# Substitutions in a minibinder for prolactin-induced protein

The surface of prolactin-induced protein that this binder covers is a stretch of beta sheet with loops on either side. It offers a strand for backbone pairing, a patch of aromatic side chains and a nearby aspartate. The binder, a 76-residue miniprotein, meets it with its first helix, its second strand and the loop that follows.

Target sequence: MRALQLLFKTSPAALLLGLFLTLWTLPTQGQTQNVISITLRVERVGNSDDYIVTLTVTSHAPVYLVVKATLEGSDDVNFPYGNFVYTACLCPNCSKNFFWDIQGPANGILIGKAEVVSEENICPSDVEISTPVYKVCSKREIVVT

Starting binder sequence: SVKIRIIIRGKISQKELERIGRKIKQKLPGAKADLTSLDDGAIINAVVEGMSKSEIRSILERLLSQENYEIEIQVN

Computed backbone of the complex, before any changes:
């Protein structure tokens, strides 16, 4: 008899139901391996509304990656020296910093993003490069203080 | 519109690449620039409107001649 309540009362059927529930949760945990991780920080420079934003991208891959790094700011955030889009070669188990200068009032919103891309001729030709099967992207949001 | 490609040869830090990008933006304020870091060098791609190729080349040559990097400028 395999009624749901009987499964919980009898050891063999309860074990099968528990295994199904565990399997549904375990595949989600297997997705926690990150190919890249990022940190986003903002530091005040000088006396007024000038800040340096640093996005740090760390590779956890055993091969080279090509990464694209971007920054978005809320409407009250200004990029007096340009809102650059960066593309860079990132070696295995390395970190790389990307910088923007901003001006804005406190409480501006910043969103930093790093994405693994398949652009050619960025890394040395003699290294292994991972081309991701699916989009690999990491985002971080912070408030300017 | 005019397309610019600036090729920097040799090791350059991310902070130095950003600094050079800032200098270009200050002299060409309408430019949109993408900065690419290579293992041994960098590339700056930009698009400028409202200026001639000769004006842009002259500005960039004067601006970047002060740098201690090997730099090639392409204006198309």
């Amino acid at each position: 008899m395999r009624a749901l309540q009987l499964l919980f009362k009898t050891s063999p059927a309860a074990l099968l139901l528990g295994l199904f529930l565990t399997l549904w949760t375990l595949p989600t945990q297997g997705q926690t391996q990150n190919v890249i991780s990022i940190t986003l920080r903002v530091e005040r420079v000088g006396n007024s509304d000038d800040y340096i934003v640093t996005l740090t991208v760390t590779s956890h891959a055993p091969v080279y990656l090509v990464v694209k790094a971007t920054l978005e700011g809320s409407d009250d955030v200004n990029f007096p020296y340009g809102n650059f889009v960066y593309t860079a070669c990132l070696c295995p188990n390395c970190s790389k910093n990307f910088f923007w200068d901003i001006q804005g009032p406190a409480n501006g919103i910043l969103i930093g993003k790093a994405e693994v891309v398949s652009e050619e001729n960025i890394c040395p030709s003699d290294v292994e490069i991972s081309t991701p099967v699916y989009k690999v992207c990491s985002k971080r949001e912070i408030v300017v203080t | 519109s005019v397309k610019i490609r600036i090729i920097i040869r040799g090791k350059i830090s991310q902070k130095e690449l950003e600094r050079i990008g800032r200098k270009i933006k200050q002299k060409l304020p309408g430019a949109k620039a993408d900065l690419t870091s290579l293992d041994d060098g960098a590339i700056i791609n930009a698009v400028v409107e409202g200026m001639s190729k000769s004006e842009i080349r002259s500005i960039l040559e004067r601006l970047l001649s002060q740098e201690n990097y090997e730099i090639e400028i392409q204006v198309n």

All structures and binding effects described here are inferred by computation, not observed in experiments. Each trial makes one substitution in the parent sequence, meaning the best binder up to that point.

## Trial 1: L35F

Compared with the parent sequence, does L35F improve binding? No, predicted binding declines sharply. Leu35, on the binder's second strand, rests against target Phe84 and Tyr86 while its backbone pairs with target Val85 and Thr87. The variant cannot be placed reliably on the target, perhaps because a rigid ring is too bulky for this space.

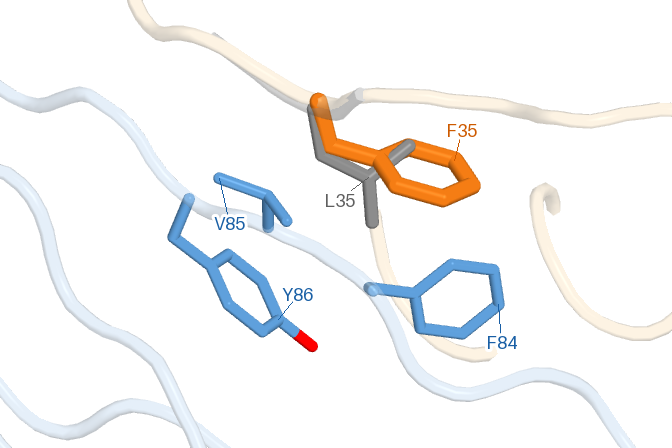
L35F laid onto the parent's pose, with the old side chain gray, the new one orange, and target Phe84, Val85 and Tyr86 blue. In every panel, a dashed line is a polar contact in that particular model; the text follows the consensus of the predictions, so the two can differ.

## Trial 2: A33V

What does A33V do to the strength of the complex? It is predicted to weaken it. Ala33, on the same binder strand, sets its methyl group against target Phe84. With valine there is no dependable model of the complex, which suggests little room for a branched side chain.

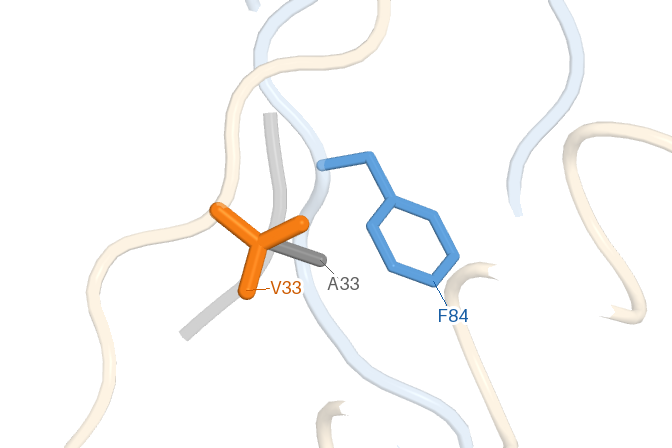
A33V beside target Phe84.

## Trial 3: K25I

Is binding preserved, improved or reduced following K25I? It is predicted to be preserved. Lys25, in the binder's first helix, lies against target Tyr81 and Gly82, which isoleucine only grazes. Elsewhere, binder Gln14 loses contacts while Glu18 and Asp34 gain some. The lysine's packing seems dispensable, but with no clear gain the parent sequence stays.

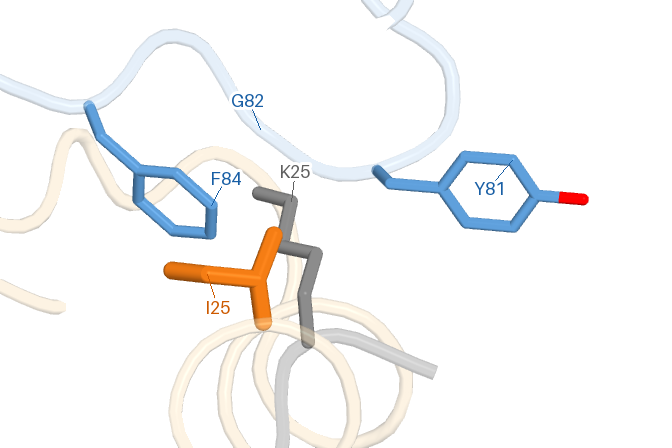
K25I with target Tyr81, Gly82 and Phe84.

## Trial 4: L35K

Does the L35K version bind better than the parent sequence? No, computed binding falls steeply. Leucine's fit against target Phe84 and Tyr86 gives way to an uncertain binding arrangement. Burying a charged amine among these rings probably costs too much in lost contact with water.

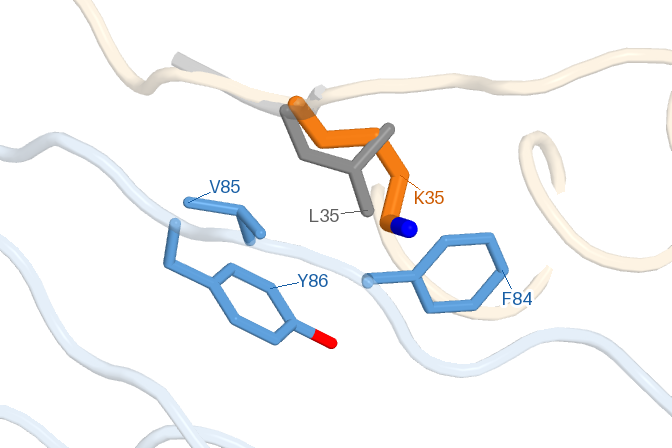
L35K superimposed on the parent's pose, near target Phe84, Val85 and Tyr86.

## Trial 5: D39P

How does D39P affect the strength of the complex? Nothing notable is predicted. Asp39, in the binder loop after the second strand, touches target Pro124. Proline keeps that contact and adds target Cys123. The loop appears to tolerate both the stiffer residue and the lost charge, but the substitution is not carried forward.

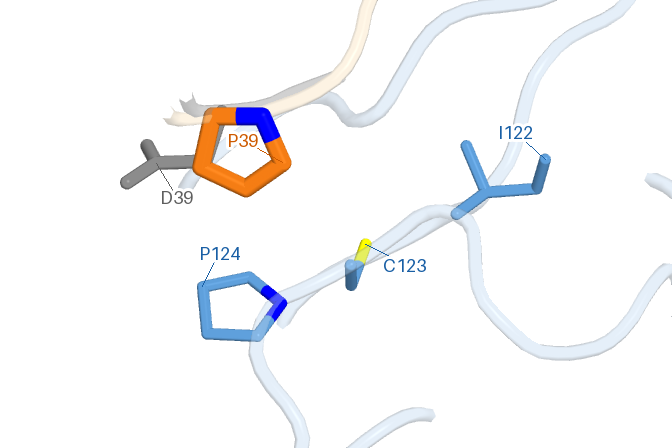
D39P alongside target Ile122, Cys123 and Pro124.

## Trial 6: R22H

After R22H, is binding preserved, improved or reduced? The prediction is that it is reduced. Arg22, in the binder's helix, leans on target Tyr81 and forms a salt bridge with target Asp101. The variant has no trustworthy placement. Histidine, shorter and mostly neutral, is unlikely to maintain that bridge.

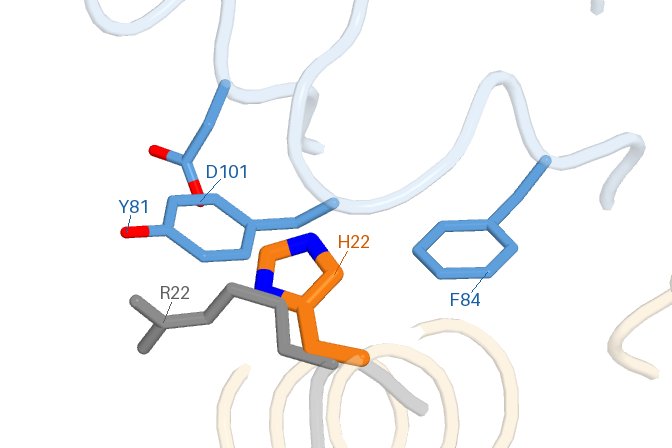
R22H with target Tyr81, Phe84 and Asp101.

## Trial 7: Q14Y

Is binding better with Q14Y than with the parent sequence? No, modelled binding declines. Gln14, in the binder's helix, fits along the target strand from Lys96 to Phe99. Tyrosine leaves the binder's position unresolved, possibly because its ring is harder to accommodate than a slim, flexible glutamine.

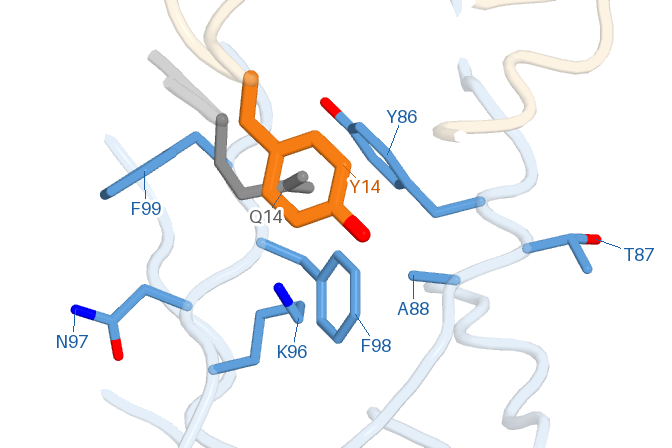
Q14Y near target Tyr86 to Ala88 and Lys96 to Phe99.

## Trial 8: E18D

What happens to the strength of the complex with E18D? It is predicted to drop greatly. Glu18, in the binder's helix, contacts target Phe84 and Phe99 but sits near the like charge of target Asp101. No reliable complex emerges with aspartate, which plausibly keeps the repulsion while offering less carbon for packing.

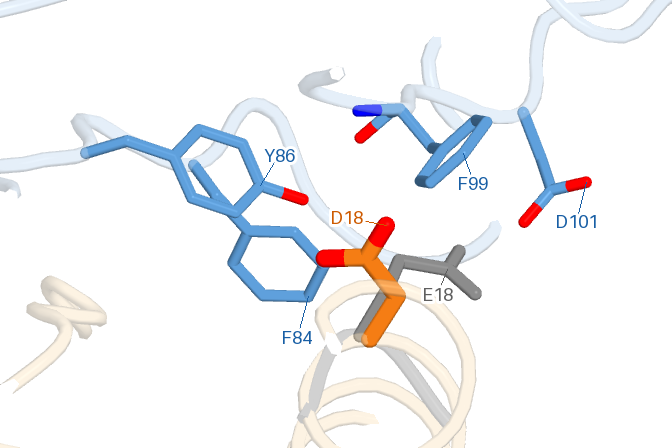
E18D laid onto the parent's pose, with target Phe84, Tyr86, Phe99 and Asp101.

## Trial 9: E18R

Does E18R preserve, improve or reduce binding? It greatly improves predicted binding. Arginine retains the contact with target Phe99, exchanges target Phe84 for Ile52, and forms a salt bridge with target Asp101, against which binder Arg22 now also packs. Turning repulsion into attraction is the likely benefit. The E18R variant becomes the parent sequence.

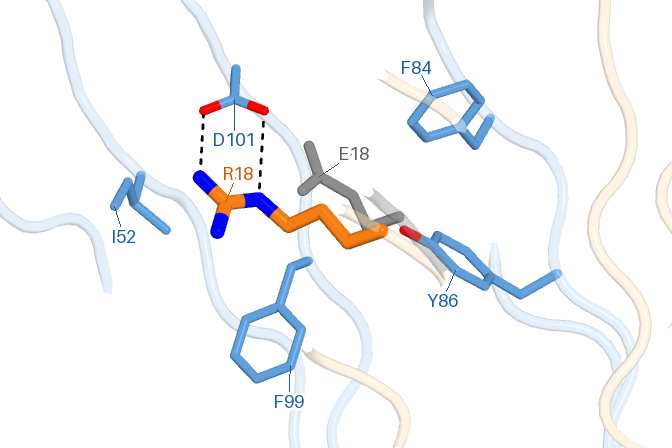
E18R among target Ile52, Phe84, Tyr86, Phe99 and Asp101.

## Trial 10: R22Y

Against the new parent sequence, does R22Y improve binding? No, binding is expected to decline. Tyrosine still meets target Tyr81, but gives up arginine's packing and salt bridge with target Asp101. Other contacts shift too, yet the result agrees with R22H in pointing to the value of the charge pair.

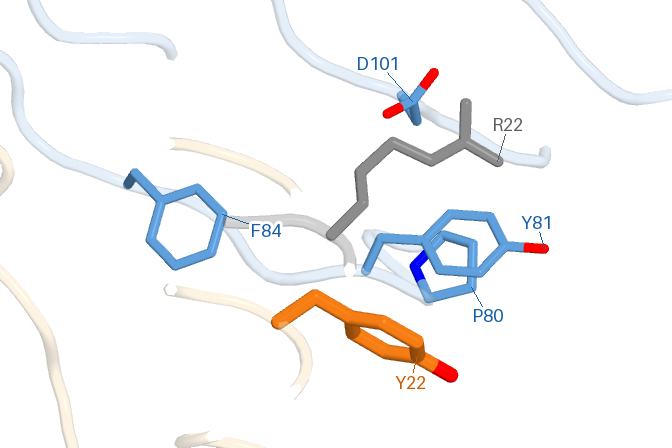
R22Y with target Pro80, Tyr81, Phe84 and Asp101.

## Trial 11: L35A

What does L35A do to the strength of the complex? It weakens the modelled complex severely. Alanine keeps the backbone hydrogen bond to target Val85, but loses the one to target Thr87 and the packing against target Phe84 and Tyr86. Leucine's side chain may therefore help hold the paired strands together.

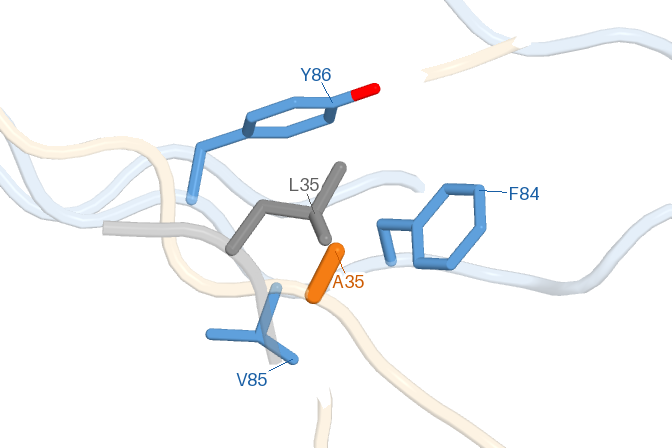
L35A opposite target Phe84, Val85 and Tyr86.

## Trial 12: L38Y

Is binding preserved, improved or reduced with L38Y? It is predicted to be much reduced. Leu38, in the binder's loop, makes a hydrophobic contact with target Ile122. The tyrosine variant finds no convincing position on the target, so a longer, polar-tipped ring may fit this spot poorly.

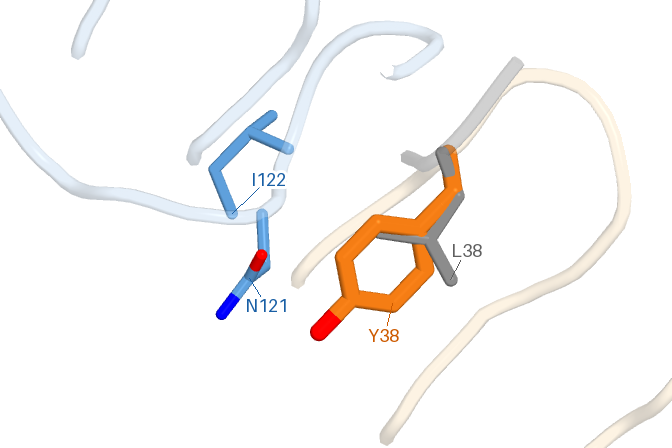
L38Y next to target Asn121 and Ile122.

## Trial 13: T36S

Does T36S give better binding than the parent sequence? No, computed binding declines. Thr36, on the binder's second strand, sits against target Thr87, whereas serine only brushes target Thr87 and Ile122. The missing methyl group probably matters both for packing and for threonine's preference for strands.

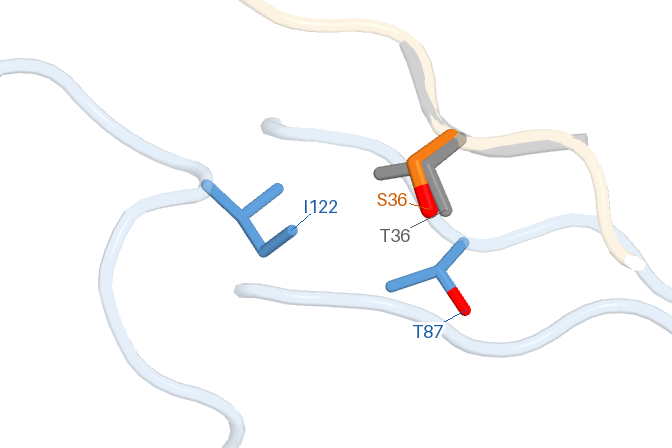
T36S with target Thr87 and Ile122.

## Trial 14: Q14F

How does Q14F change the strength of the complex? A large weakening is predicted. In this parent, binder Gln14 touches target Lys96 and Phe99 and hydrogen-bonds to the backbone of target Asn97. Phenylalanine contacts target Tyr86, Lys96 and Phe98 but cannot make that bond, and binder Arg18 and Ser37 lose some packing. The new ring contacts apparently do not compensate.

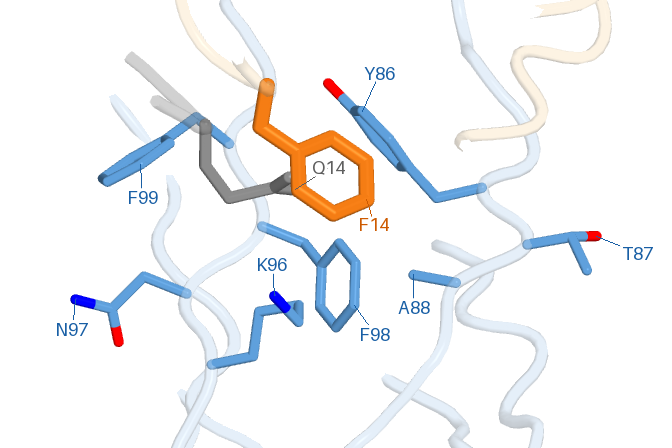
Q14F beside target Tyr86 to Ala88 and Lys96 to Phe99.

## Trial 15: R22L

Following R22L, is binding preserved, improved or reduced? Predicted binding is heavily reduced. The variant's placement is too uncertain to read contacts from, but leucine cannot replace arginine's salt bridge to target Asp101. It may also suit target Tyr81 less well than the flat side chains tried here.

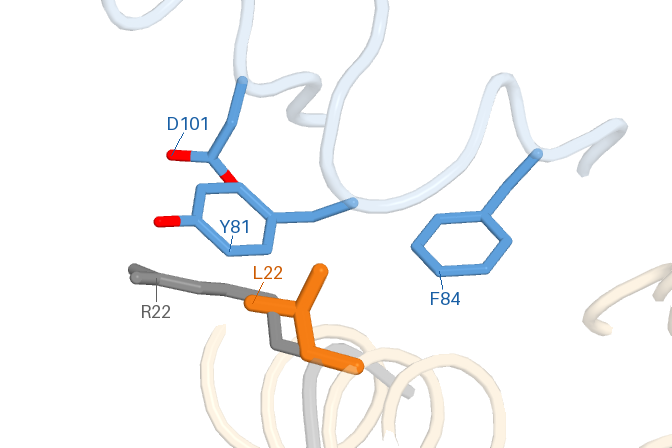
R22L near target Tyr81, Phe84 and Asp101.

## Trial 16: Q14R

Relative to the parent sequence, does Q14R improve binding? No, modelled binding is far poorer. Glutamine's hydrogen bond to target Asn97 gives way to a complex with no well-defined arrangement. Size may be the obstacle, as with the aromatic replacements, and repulsion from target Lys96 could add to it.

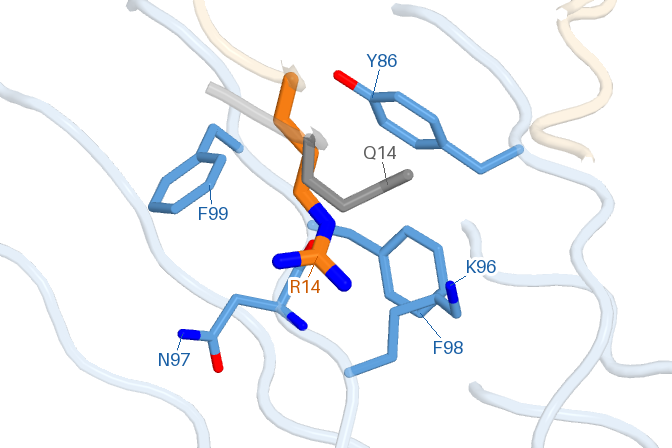
Q14R with target Tyr86 and Lys96 to Phe99.

## Trial 17: R18H

What does R18H do to the strength of the complex? It is predicted to strengthen it greatly. Histidine replaces the salt bridge to target Asp101 with a hydrogen bond, keeps target Phe99 and trades target Ile52 for Phe84, while binder Gln14 loses touch with Phe99. A compact polar ring seems to suit both the aromatic patch and the aspartate. This variant becomes the parent sequence.

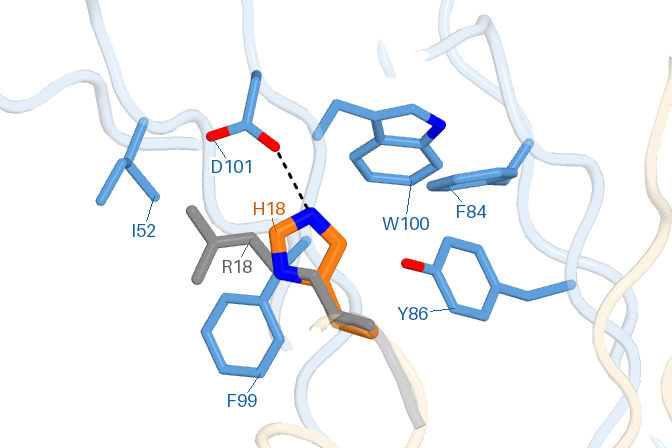
R18H among target Ile52, Phe84, Tyr86, Phe99, Trp100 and Asp101.

## Trial 18: K25Y

Does K25Y leave binding preserved, improved or reduced? Computed binding is preserved. Tyrosine keeps lysine's contacts with target Tyr81 and Gly82 and also reaches target Pro80. As with K25I, the amount of packing here seems to matter little, and the parent sequence is unchanged.

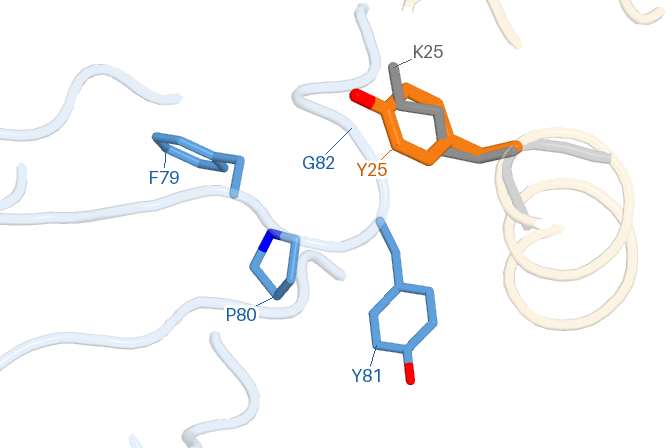
K25Y beside target Phe79, Pro80, Tyr81 and Gly82.

## Trial 19: D34N

Does the D34N version bind better than the parent sequence? No, predicted binding is on a par. Asp34, on the binder's second strand, scarcely reaches target Val85, and the same holds for asparagine. Its charge appears unimportant, and the substitution is not kept.

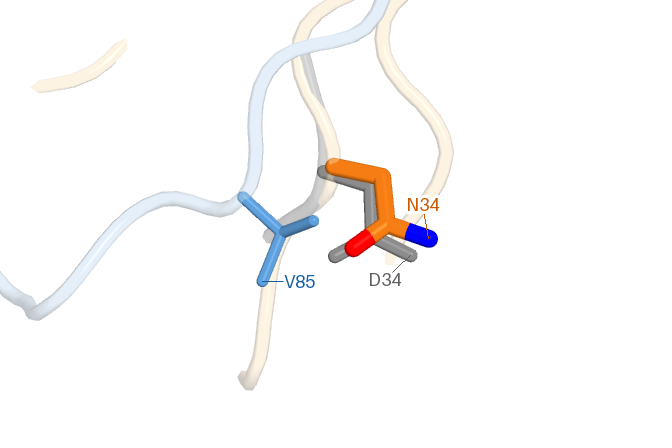
D34N near target Val85.

## The resulting design

The best design overall comes from trial 17. It differs from the start only by E18H, reached through E18R and then R18H. It is predicted to bind far better than the starting binder, and its interface is modelled with confidence.

Final binder sequence: SVKIRIIIRGKISQKELHRIGRKIKQKLPGAKADLTSLDDGAIINAVVEGMSKSEIRSILERLLSQENYEIEIQVN

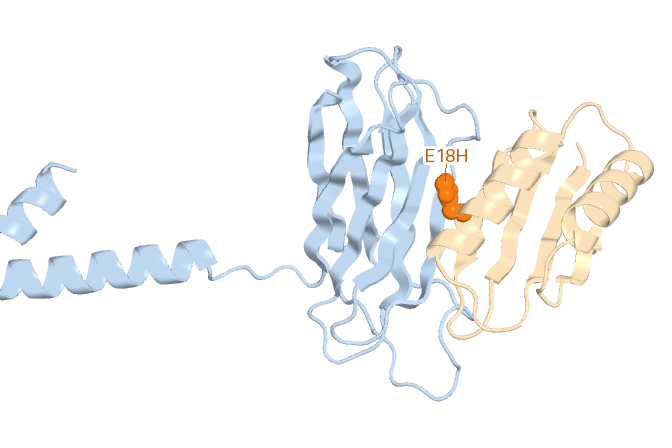
The whole final complex, with the target pale blue, the binder pale orange and the substituted side chain, binder His18, as orange spheres.

## What this target wants from a binder

The predictions favor a binder strand that pairs, through the backbones of Leu35 and Ser37, with target Val85, Thr87 and Cys89. Its side chains appear to need a close fit: a small alanine at 33, threonine at 36, and leucine at 35, where aromatic, charged and shortened replacements all fare far worse. In the following loop, binder Leu38 suits target Ile122 much better than tyrosine does.

On the binder's helix, the predictions favor side chains that engage target Asp101 while lying against the neighboring rings. At position 18, histidine leads, arginine follows, and acidic residues are best avoided. At position 22, arginine outranks histidine, tyrosine and leucine, probably through its salt bridge. Position 14 favors glutamine, which can hydrogen-bond to the target backbone, over bulkier aromatic or positive residues.

Binder positions 25, 34 and 39 tolerate the substitutions tried, and the extra contacts made at 25 and 39 bring no clear predicted gain.